# A nanobody against a Phyllobacterium nodulation protein

Target, a nodulation protein from Phyllobacterium: MSQEPGIVRRLLTSARTLAATSRQEQQTLLREAAKQIEAYQSLLALYGSAAYEIDEDICGRLTDYADRIDFSYLDETRLVMLEAAAVIRRLRLLLGITPESSKP

Starting nanobody, numbered sequentially along its chain: QVQLVESGGGSVQPGESLRLSCQASGRGFILLFMAWYRQAPGKQRELVARISLTGYSFYGDSAWGRFTISRDNTRNTVYLQMTSLNVEDTAVYYCNGELVDEDDGLTLDEYWGRGTQVTVSS

Predicted structure:
């Protein structure tokens, strides 16, 4: 059985090793994170979530940042990746989804 | 570990302004999502404002247009500037931090301050 790391783990790994990761890879990962966040936000809306606590602009911000990746500093890109990971984890908690790598 | 200490609370009259501060101890302040929550007597705790690692601010409905959250990473401090205060803003205000774990990602490390009282009365 082989398993690819989930999006949160890949974001955290990329944030630790940004200098070894191409800008194209960083861009792709941030766009994937935005897509996952959008899916979770749509699901929360369907099930009557606490919508006022949802940062509805986060997907746009991640996409805009990814579009401009070549003009960013690595320190900023690291923080953006950590932010995306934290948002996905928070959305999973709200949805009752088990975190990728923490199965107590 | 991270400890959060709020300050700046007090009693003011309607229409006045007040600035709350939350000082974080320990390393890793730049890795904290910071927020202010409040709880009035008999009500549920509600989000007032949140500021991301990259400085993006988000506000709850009750704070929109009147309150401003900001962070100073050199002083490990987050602020809540409150203006045009009214009686409905009377509550205990709590500083909250969510630490992003670079190495593990396995747990949500969340920290709360003890709160600071804000009272708005004539």
């Amino acid at each position: 059985m082989s398993q690819e790391p989930g999006i949160v783990r890949r974001l955290l790994t990329s944030a630790r090793t940004l200098a070894a990761t191409s800008r194209q890879e960083q861009q792709t990962l941030l766009r994937e994170a935005a897509k996952q966040i959008e899916a979770y936000q749509s699901l929360l809306a369907l099930y009557g979530s606490a919508a006022y606590e949802i940062d509805e602009d986060i997907c746009g911000r991640l996409t805009d940042y990814a579009d401009r990746i070549d003009f960013s500093y690595l320190d900023e890109t690291r923080l953006v990746m950590l932010e995306a990971a934290a948002v996905i984890r928070r959305l999973r908690l709200l949805l009752g989804i088990t975190p990728e790598s923490s199965k107590p | 570990q991270v400890q959060l200490v709020e300050s700046g609370g007090g009693s003011v009259q309607p229409g006045e302004s007040l600035r709350l501060s939350c000082q974080a101890s320990g390393r890793g302040f730049i890795l904290l999502f910071m927020a202010w929550y409040r709880q009035a007597p008999g009500k549920q705790r509600e989000l007032v404002a949140r500021i991301s690692l990259t400085g993006y601010s988000f506000y709850g409905d009750s704070a929109w247009g009147r309150f401003t959250i900001s962070r100073d990473n050199t002083r490990n401090t987050v602020y809540l500037q409150m203006t045009s205060l009214n009686v409905e803003d009377t509550a205990v205000y709590y500083c909250n931090g969510e630490l992003v774990d670079e190495d593990d990602g396995l747990t949500l490390d969340e920290y709360w301050g003890r709160g600071t009282q804000v009272t708005v009365s004539s």

Every structure and binding outcome here is computed, not measured.

## CDR2 and the target's acidic residues

Problem: The binder's Ser52 hydrogen-bonds to target Glu83, and its Phe58 rests on target Glu53 and Asp55. What do S52H and F58Y do together?

Solution: The design underperforms in silico and yields no reliable pose. Both side chains grow, so crowding is plausible, but neither can be singled out.

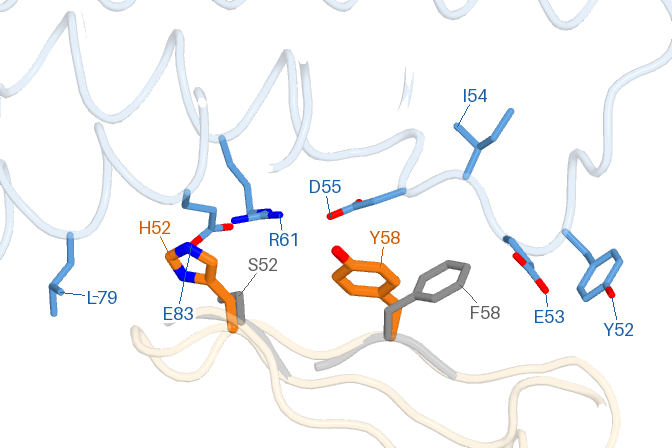
S52H and F58Y on the parent's pose near target Glu53, Asp55 and Glu83, with old side chains gray, new ones orange and target residues blue. Each close-up shows one of several predicted models, with close polar atoms joined by dashes; the text goes by what most predictions agree on, which may be fewer bonds.

Problem: The binder's Tyr56 lies against target Asp55 and Arg61, and its Phe58 against Glu53 and Asp55. How do Y56H and F58V fare?

Solution: This design is predicted to bind far better and becomes the parent. His56 keeps Arg61, and Val58 keeps both acids. The pose shifts, bringing binder Leu32 onto target Leu82 and binder Leu106 onto target Leu12. Smaller side chains may let the nanobody settle differently.

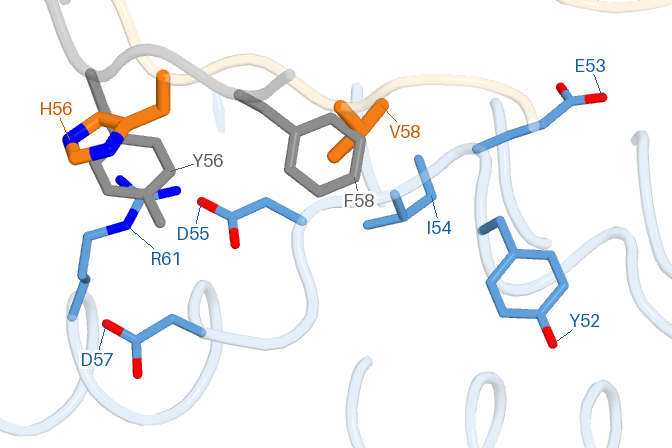
Y56H and F58V beside target Glu53, Asp55 and Arg61.

## The CDR3 tip and CDR1

Problem: The backbone of binder Asp104 hydrogen-bonds to target Arg16, while binder Leu106 contacts target Leu12, Arg16 and Pro104. What follows from D104P and L106W?

Solution: The calculation disfavors the pair. In a shifted pose, the new proline meets target Arg89 and the tryptophan lies on target Ile97, Thr98 and Pro99. Proline's restricted backbone may redirect the loop.

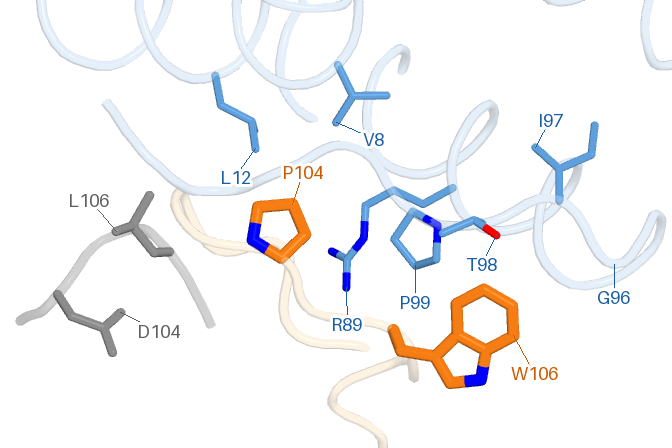
D104P and L106W near target Arg89 and Ile97 to Pro99, with the old binder laid onto the new pose.

Problem: Binder Phe33 covers target Ala86 and Val87, and binder Gly105 grazes target Leu12. What about F33N with G105V?

Solution: Predicted binding is weaker. The pose moves, Asn33 only brushes Ala86, and Val105 just reaches target Pro99. A polar amide probably covers this hydrophobic spot poorly, though losing glycine's flexibility may also matter.

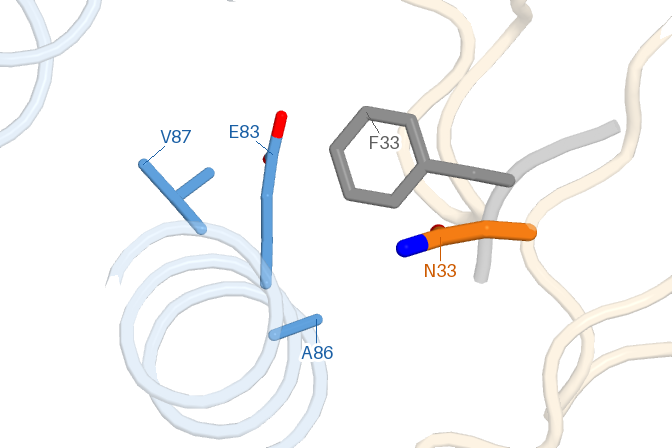
F33N facing target Glu83, Ala86 and Val87.

Problem: Binder Leu106 touches target Leu12, Arg16 and Pro104. What does L106W do alone?

Solution: It outperforms the parent in silico and is carried forward. Trp106 spans target Ala15, Arg16, Arg78 and Leu82, where its broad ring suits both nonpolar side chains and arginine stems. That apparently outweighs losing binder Asp104's backbone bond to Arg16, and it implicates D104P in the earlier setback.

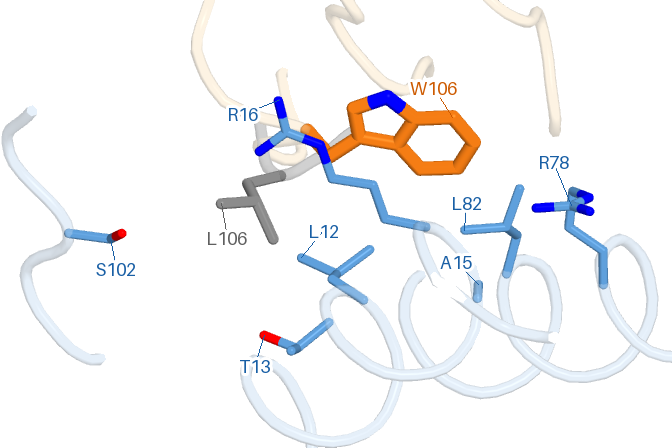
L106W among target Ala15, Arg16, Arg78 and Leu82.

Problem: Binder Leu32 sits on target Leu82, and binder Phe33 on Glu83, Ala86 and Val87. How does the complex respond to L32F and F33L?

Solution: The pair is predicted to destabilize it greatly. Phe32 still meets Leu82, but Leu33 retains only Ala86. Binder Ser52 and Thr54 gain hydrogen bonds to Glu83, which evidently cannot compensate for what may be a poorer CDR1 fit.

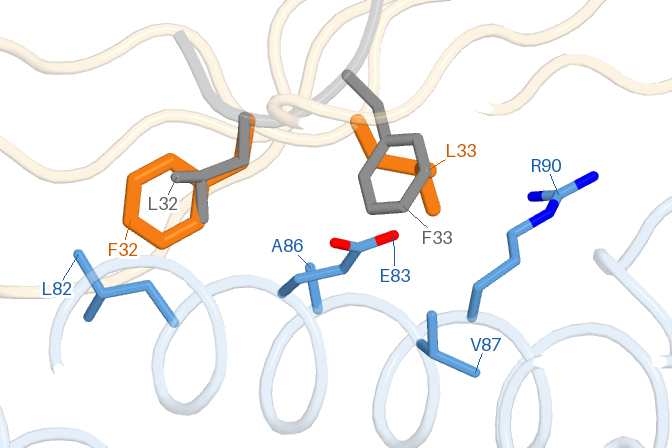
L32F and F33L against target Leu82, Glu83, Ala86 and Val87.

## Hydrophobic contacts and their polar rim

Problem: Binder Thr107 skims target Ser102, and binder Leu108 nestles among target Leu12, Ala85, Ala86 and Arg89. What comes of T107Y and L108F?

Solution: The design is predicted to bind worse. Tyr107 reaches target Ser102 and Lys103, Phe108 keeps the same neighbors, and binder Phe33 loses target Glu83. The site around position 108 may suit leucine's shape better than a ring.

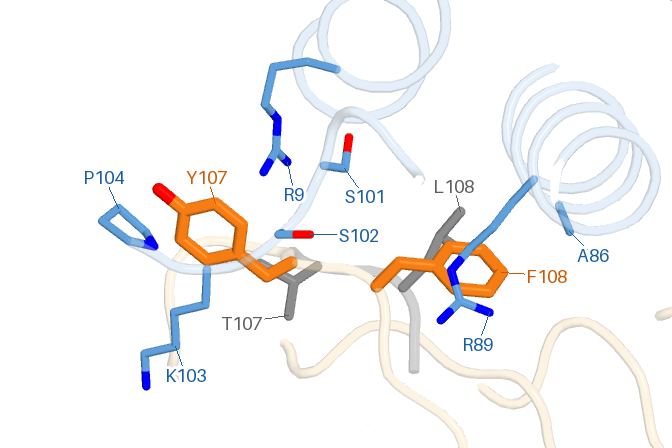
T107Y and L108F near target Ala86, Arg89, Ser102 and Lys103.

Problem: Binder His56 leans on target Arg61. Does H56S make a difference?

Solution: Predicted binding is about the same, and the parent stays. Ser56 hydrogen-bonds to target Asp55 instead, apparently an even trade.

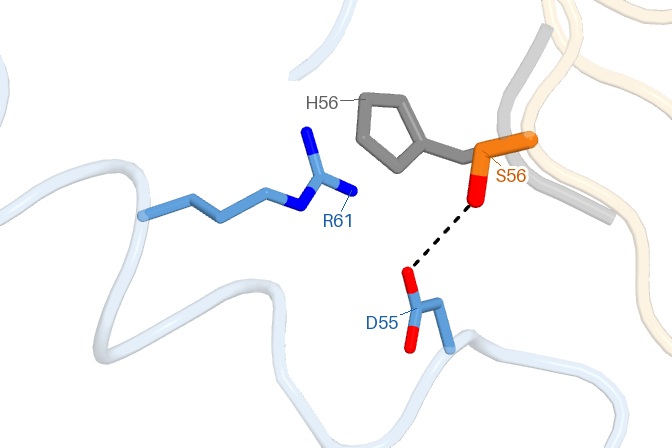
H56S with target Asp55 and Arg61.

Problem: Binder Ile30 lightly touches target Leu82, and binder Phe33 contacts Glu83, Ala86 and Val87. What is the effect of I30T and F33N?

Solution: The calculation strongly disfavors them and finds no dependable pose. Both put polar groups by a largely hydrophobic helix face, and this second setback involving Asn33 suggests that position needs a nonpolar residue.

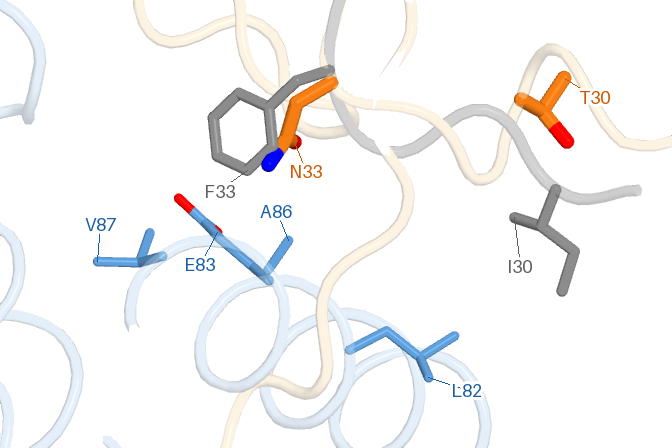
I30T and F33N on the parent's pose, by target Leu82, Ala86 and Val87.

Problem: Binder Ser52 makes only slight contact with target Glu83. How does S52T compare?

Solution: It underperforms in silico. Thr52 presses on Glu83, and binder Arg50 gains a salt bridge to target Glu53, so the contacts do not explain the loss.

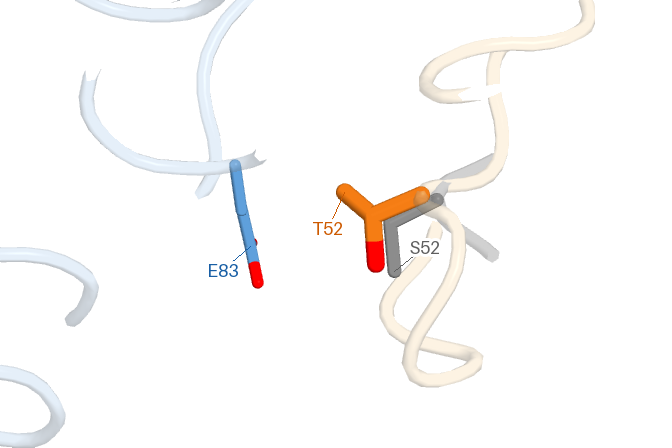
S52T next to target Glu83.

## CDR3 and the target's arginines

Problem: Binder Glu98 forms a salt bridge with target Arg90. What happens with E98D?

Solution: The design is predicted to bind more weakly. Asp98 keeps the bridge, but binder Arg50 loses its hydrogen bond to the backbone of target Glu53. The shorter acid may need small adjustments elsewhere to reach its partner.

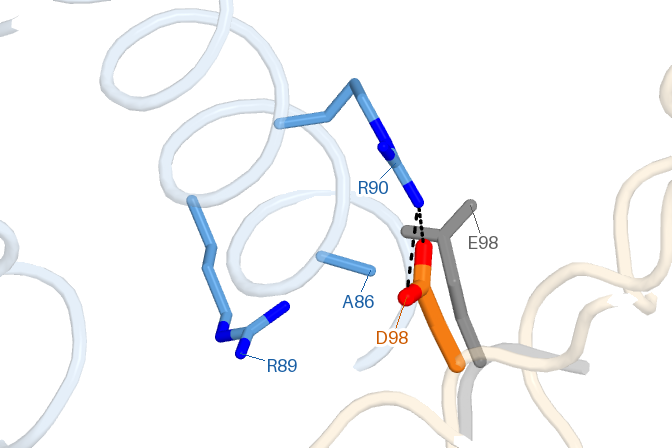
E98D near target Ala86, Arg89 and Arg90.

Problem: Binder Glu98 pairs with target Arg90, and binder Trp106 covers target Ala15, Arg16, Arg78 and Leu82. What if E98D is combined with W106D?

Solution: Predicted binding is far worse, a bigger drop than with E98D alone. Asp98 still pairs with Arg90, while Asp106 forms a salt bridge with Arg16 but gives up the other three partners. Matching a charge seems a poor substitute for the ring's packing.

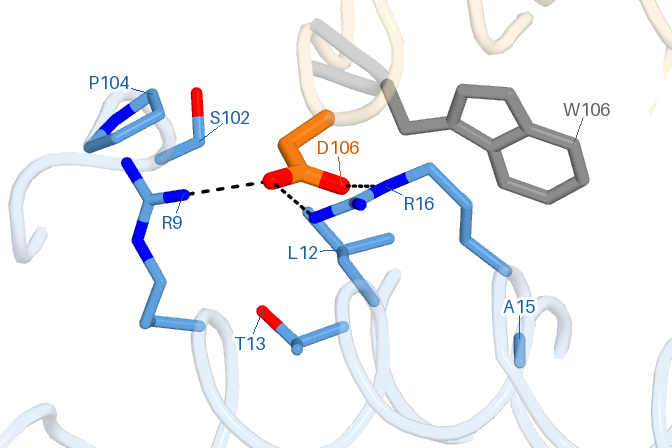
W106D beside target Leu12, Ala15 and Arg16.

Problem: Binder Leu32 contacts target Leu82, and binder Leu108 sits by target Leu12, Ala85, Ala86 and Arg89. How do L32P and L108Q perform?

Solution: They underperform badly in silico, leaving no trustworthy pose. Glutamine would put a polar amide in mostly nonpolar surroundings, though this design cannot separate that from the proline's effect.

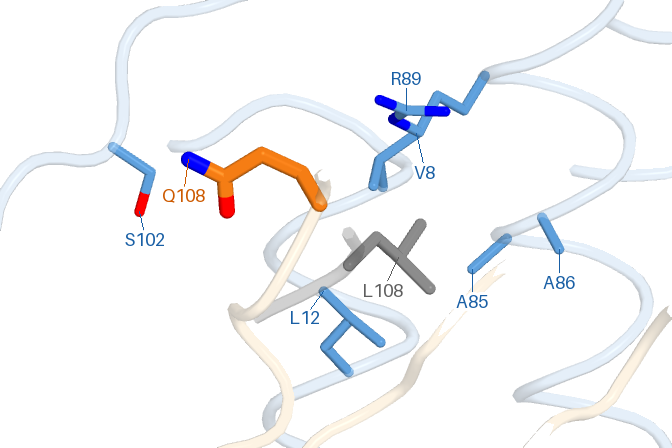
L108Q on the parent's pose, among target Leu12, Ala85, Ala86 and Arg89.

## The CDR2 edge

Problem: Binder Ser52 grazes target Glu83, and binder His56 rests on target Arg61. What do S52F and H56Y bring?

Solution: The pair is predicted to destabilize the complex. Phe52 reaches target Ile54, Glu83 and Val87, and Tyr56 adds a hydrogen bond to Arg61, but binder Phe33 loses Glu83. Every larger residue tried at position 52 accompanies a loss, suggesting limited room.

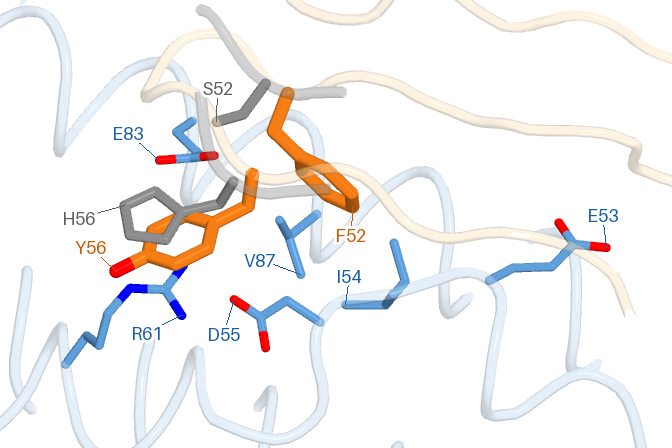
S52F and H56Y near target Ile54, Arg61, Glu83 and Val87.

Problem: Binder Val58 lies on target Glu53 and Asp55. What does V58I do?

Solution: It is disfavored by the calculation. Ile58 keeps both contacts and adds target Ile54, so the contacts offer no clear explanation, though the extra carbon may be a tight fit.

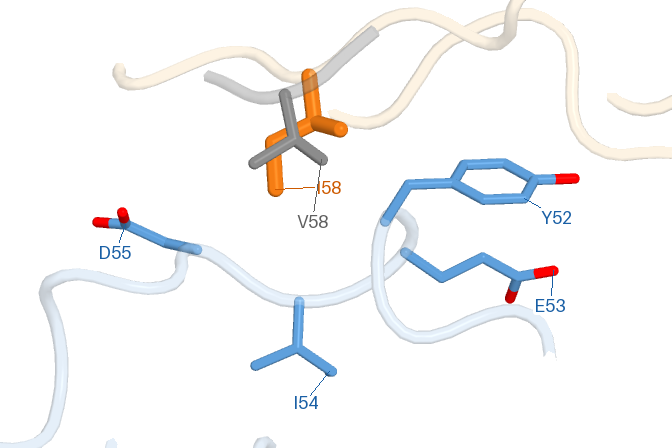
V58I against target Glu53, Ile54 and Asp55.

## The helix around target Ala86 and the neighboring loop

Problem: Binder Leu32 touches target Leu82, and binder Tyr59 brushes target Tyr52. Where do L32W and Y59F lead?

Solution: This design is predicted to bind much more weakly. Phe59 remains peripheral, while Trp32 moves onto target Leu12, Ala85 and Ala86. The pose shifts and binder Trp106 loses target Ala15 and Arg16, so the new ring probably disrupts CDR3's packing.

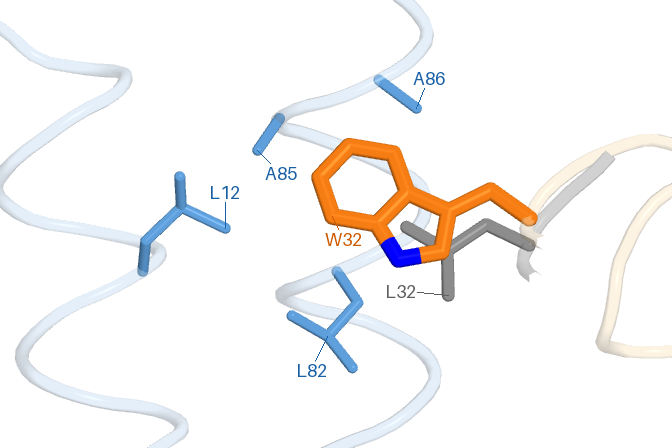
L32W with target Leu12, Leu82, Ala85 and Ala86.

Problem: Binder Tyr59 scarcely meets target Tyr52, and binder Leu108 contacts target Leu12, Ala85, Ala86 and Arg89. How are Y59R and L108I received?

Solution: The calculation disfavors them. Both new residues keep the old partners, so the contacts leave the result unexplained. Isoleucine's different branching is one possible cause.

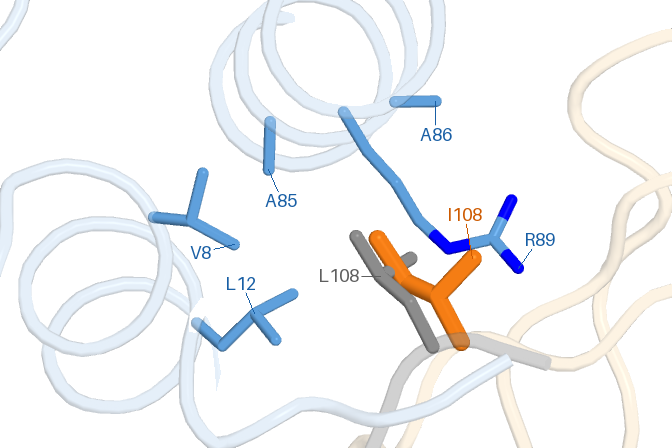
L108I among target Leu12, Ala85, Ala86 and Arg89.

Problem: Binder Leu32 rests on target Leu82, and binder Phe33 on Glu83, Ala86 and Val87. What results from L32P with F33L?

Solution: The design is predicted to bind more tightly and becomes the parent. Pro32 contacts Leu82 and Ala86, Leu33 covers Ala86 and Val87, and binder Ser52 hydrogen-bonds to Glu83. Only position 32 differs from the L32F and F33L design, so compact proline seems to fit better than phenylalanine alongside Leu33. The result also casts suspicion on Gln108 in the earlier L32P design.

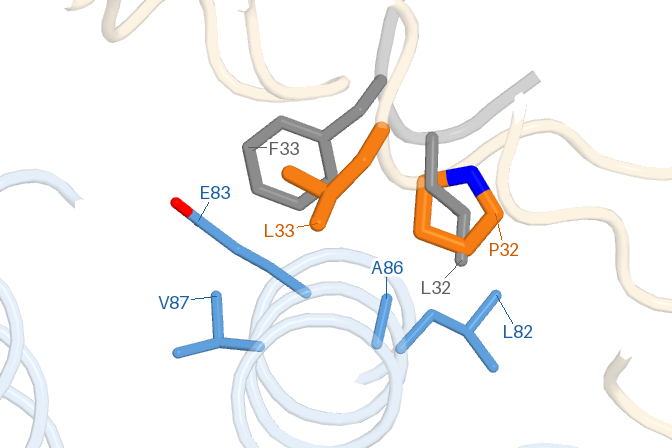
L32P and F33L against target Leu82, Ala86 and Val87.

Problem: Binder Val58 contacts target Glu53 and Asp55, and binder Asp109 forms a salt bridge with target Arg89. What is the outcome of V58F and D109N?

Solution: Predicted binding is much worse, and no convincing pose emerges. The pair restores bulk at position 58 and removes a charge that complements Arg89, and either could be responsible.

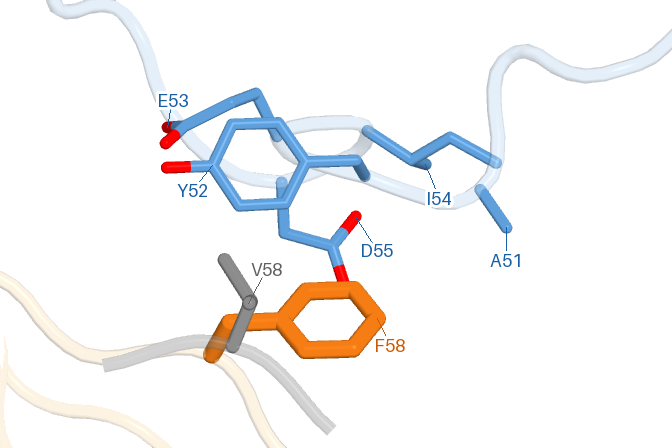
V58F on the parent's pose, near target Tyr52, Glu53 and Asp55.

## What the target wants from a binder

The best design carries L32P, F33L, Y56H, F58V and L106W. It is predicted to bind far better than the starting nanobody, with a confidently modelled interface.

Its sequence: QVQLVESGGGSVQPGESLRLSCQASGRGFILPLMAWYRQAPGKQRELVARISLTGHSVYGDSAWGRFTISRDNTRNTVYLQMTSLNVEDTAVYYCNGELVDEDDGWTLDEYWGRGTQVTVSS

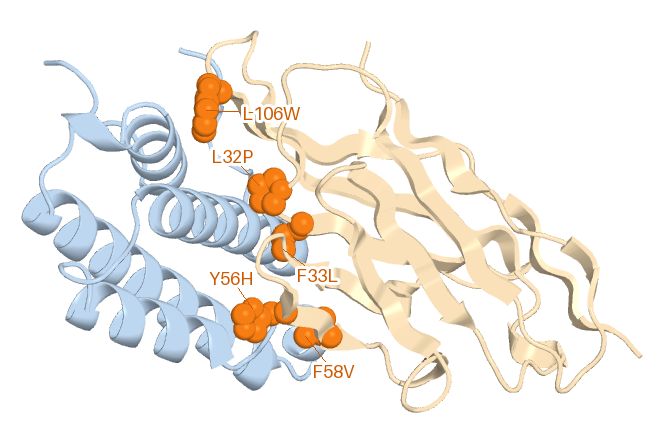
The whole final complex, with the target pale blue, the binder pale orange and side chains that differ from the start as orange spheres.

The predictions favor shape-matched hydrophobic cover for the target's helices. Binder Pro32 and Leu33 together cover target Leu82, Ala86 and Val87. A broad tryptophan at binder position 106 lies across target Ala15, Arg16 and Leu82, and leucine at 108 meets target Ala85, Ala86 and Arg89.

Around this core, the modelled complex answers target Arg89 and Arg90 with binder Glu98, Asp109 and Glu110, and glutamate is preferred to aspartate at 98. In CDR2, the calculation favors a small serine at 52, which joins Thr54 in hydrogen-bonding to target Glu83, and a compact valine at 58. Position 56 accepts histidine or serine.

The predictions argue against larger residues at binder positions 52 and 58 and against trading Trp106 for an acid. On the evidence of paired changes, they also disfavor aromatic rings at 32, polar residues at 33 or 108, and proline at 104. Extra contacts alone are a poor guide, since several designs gain hydrogen bonds or salt bridges and are still predicted to bind worse.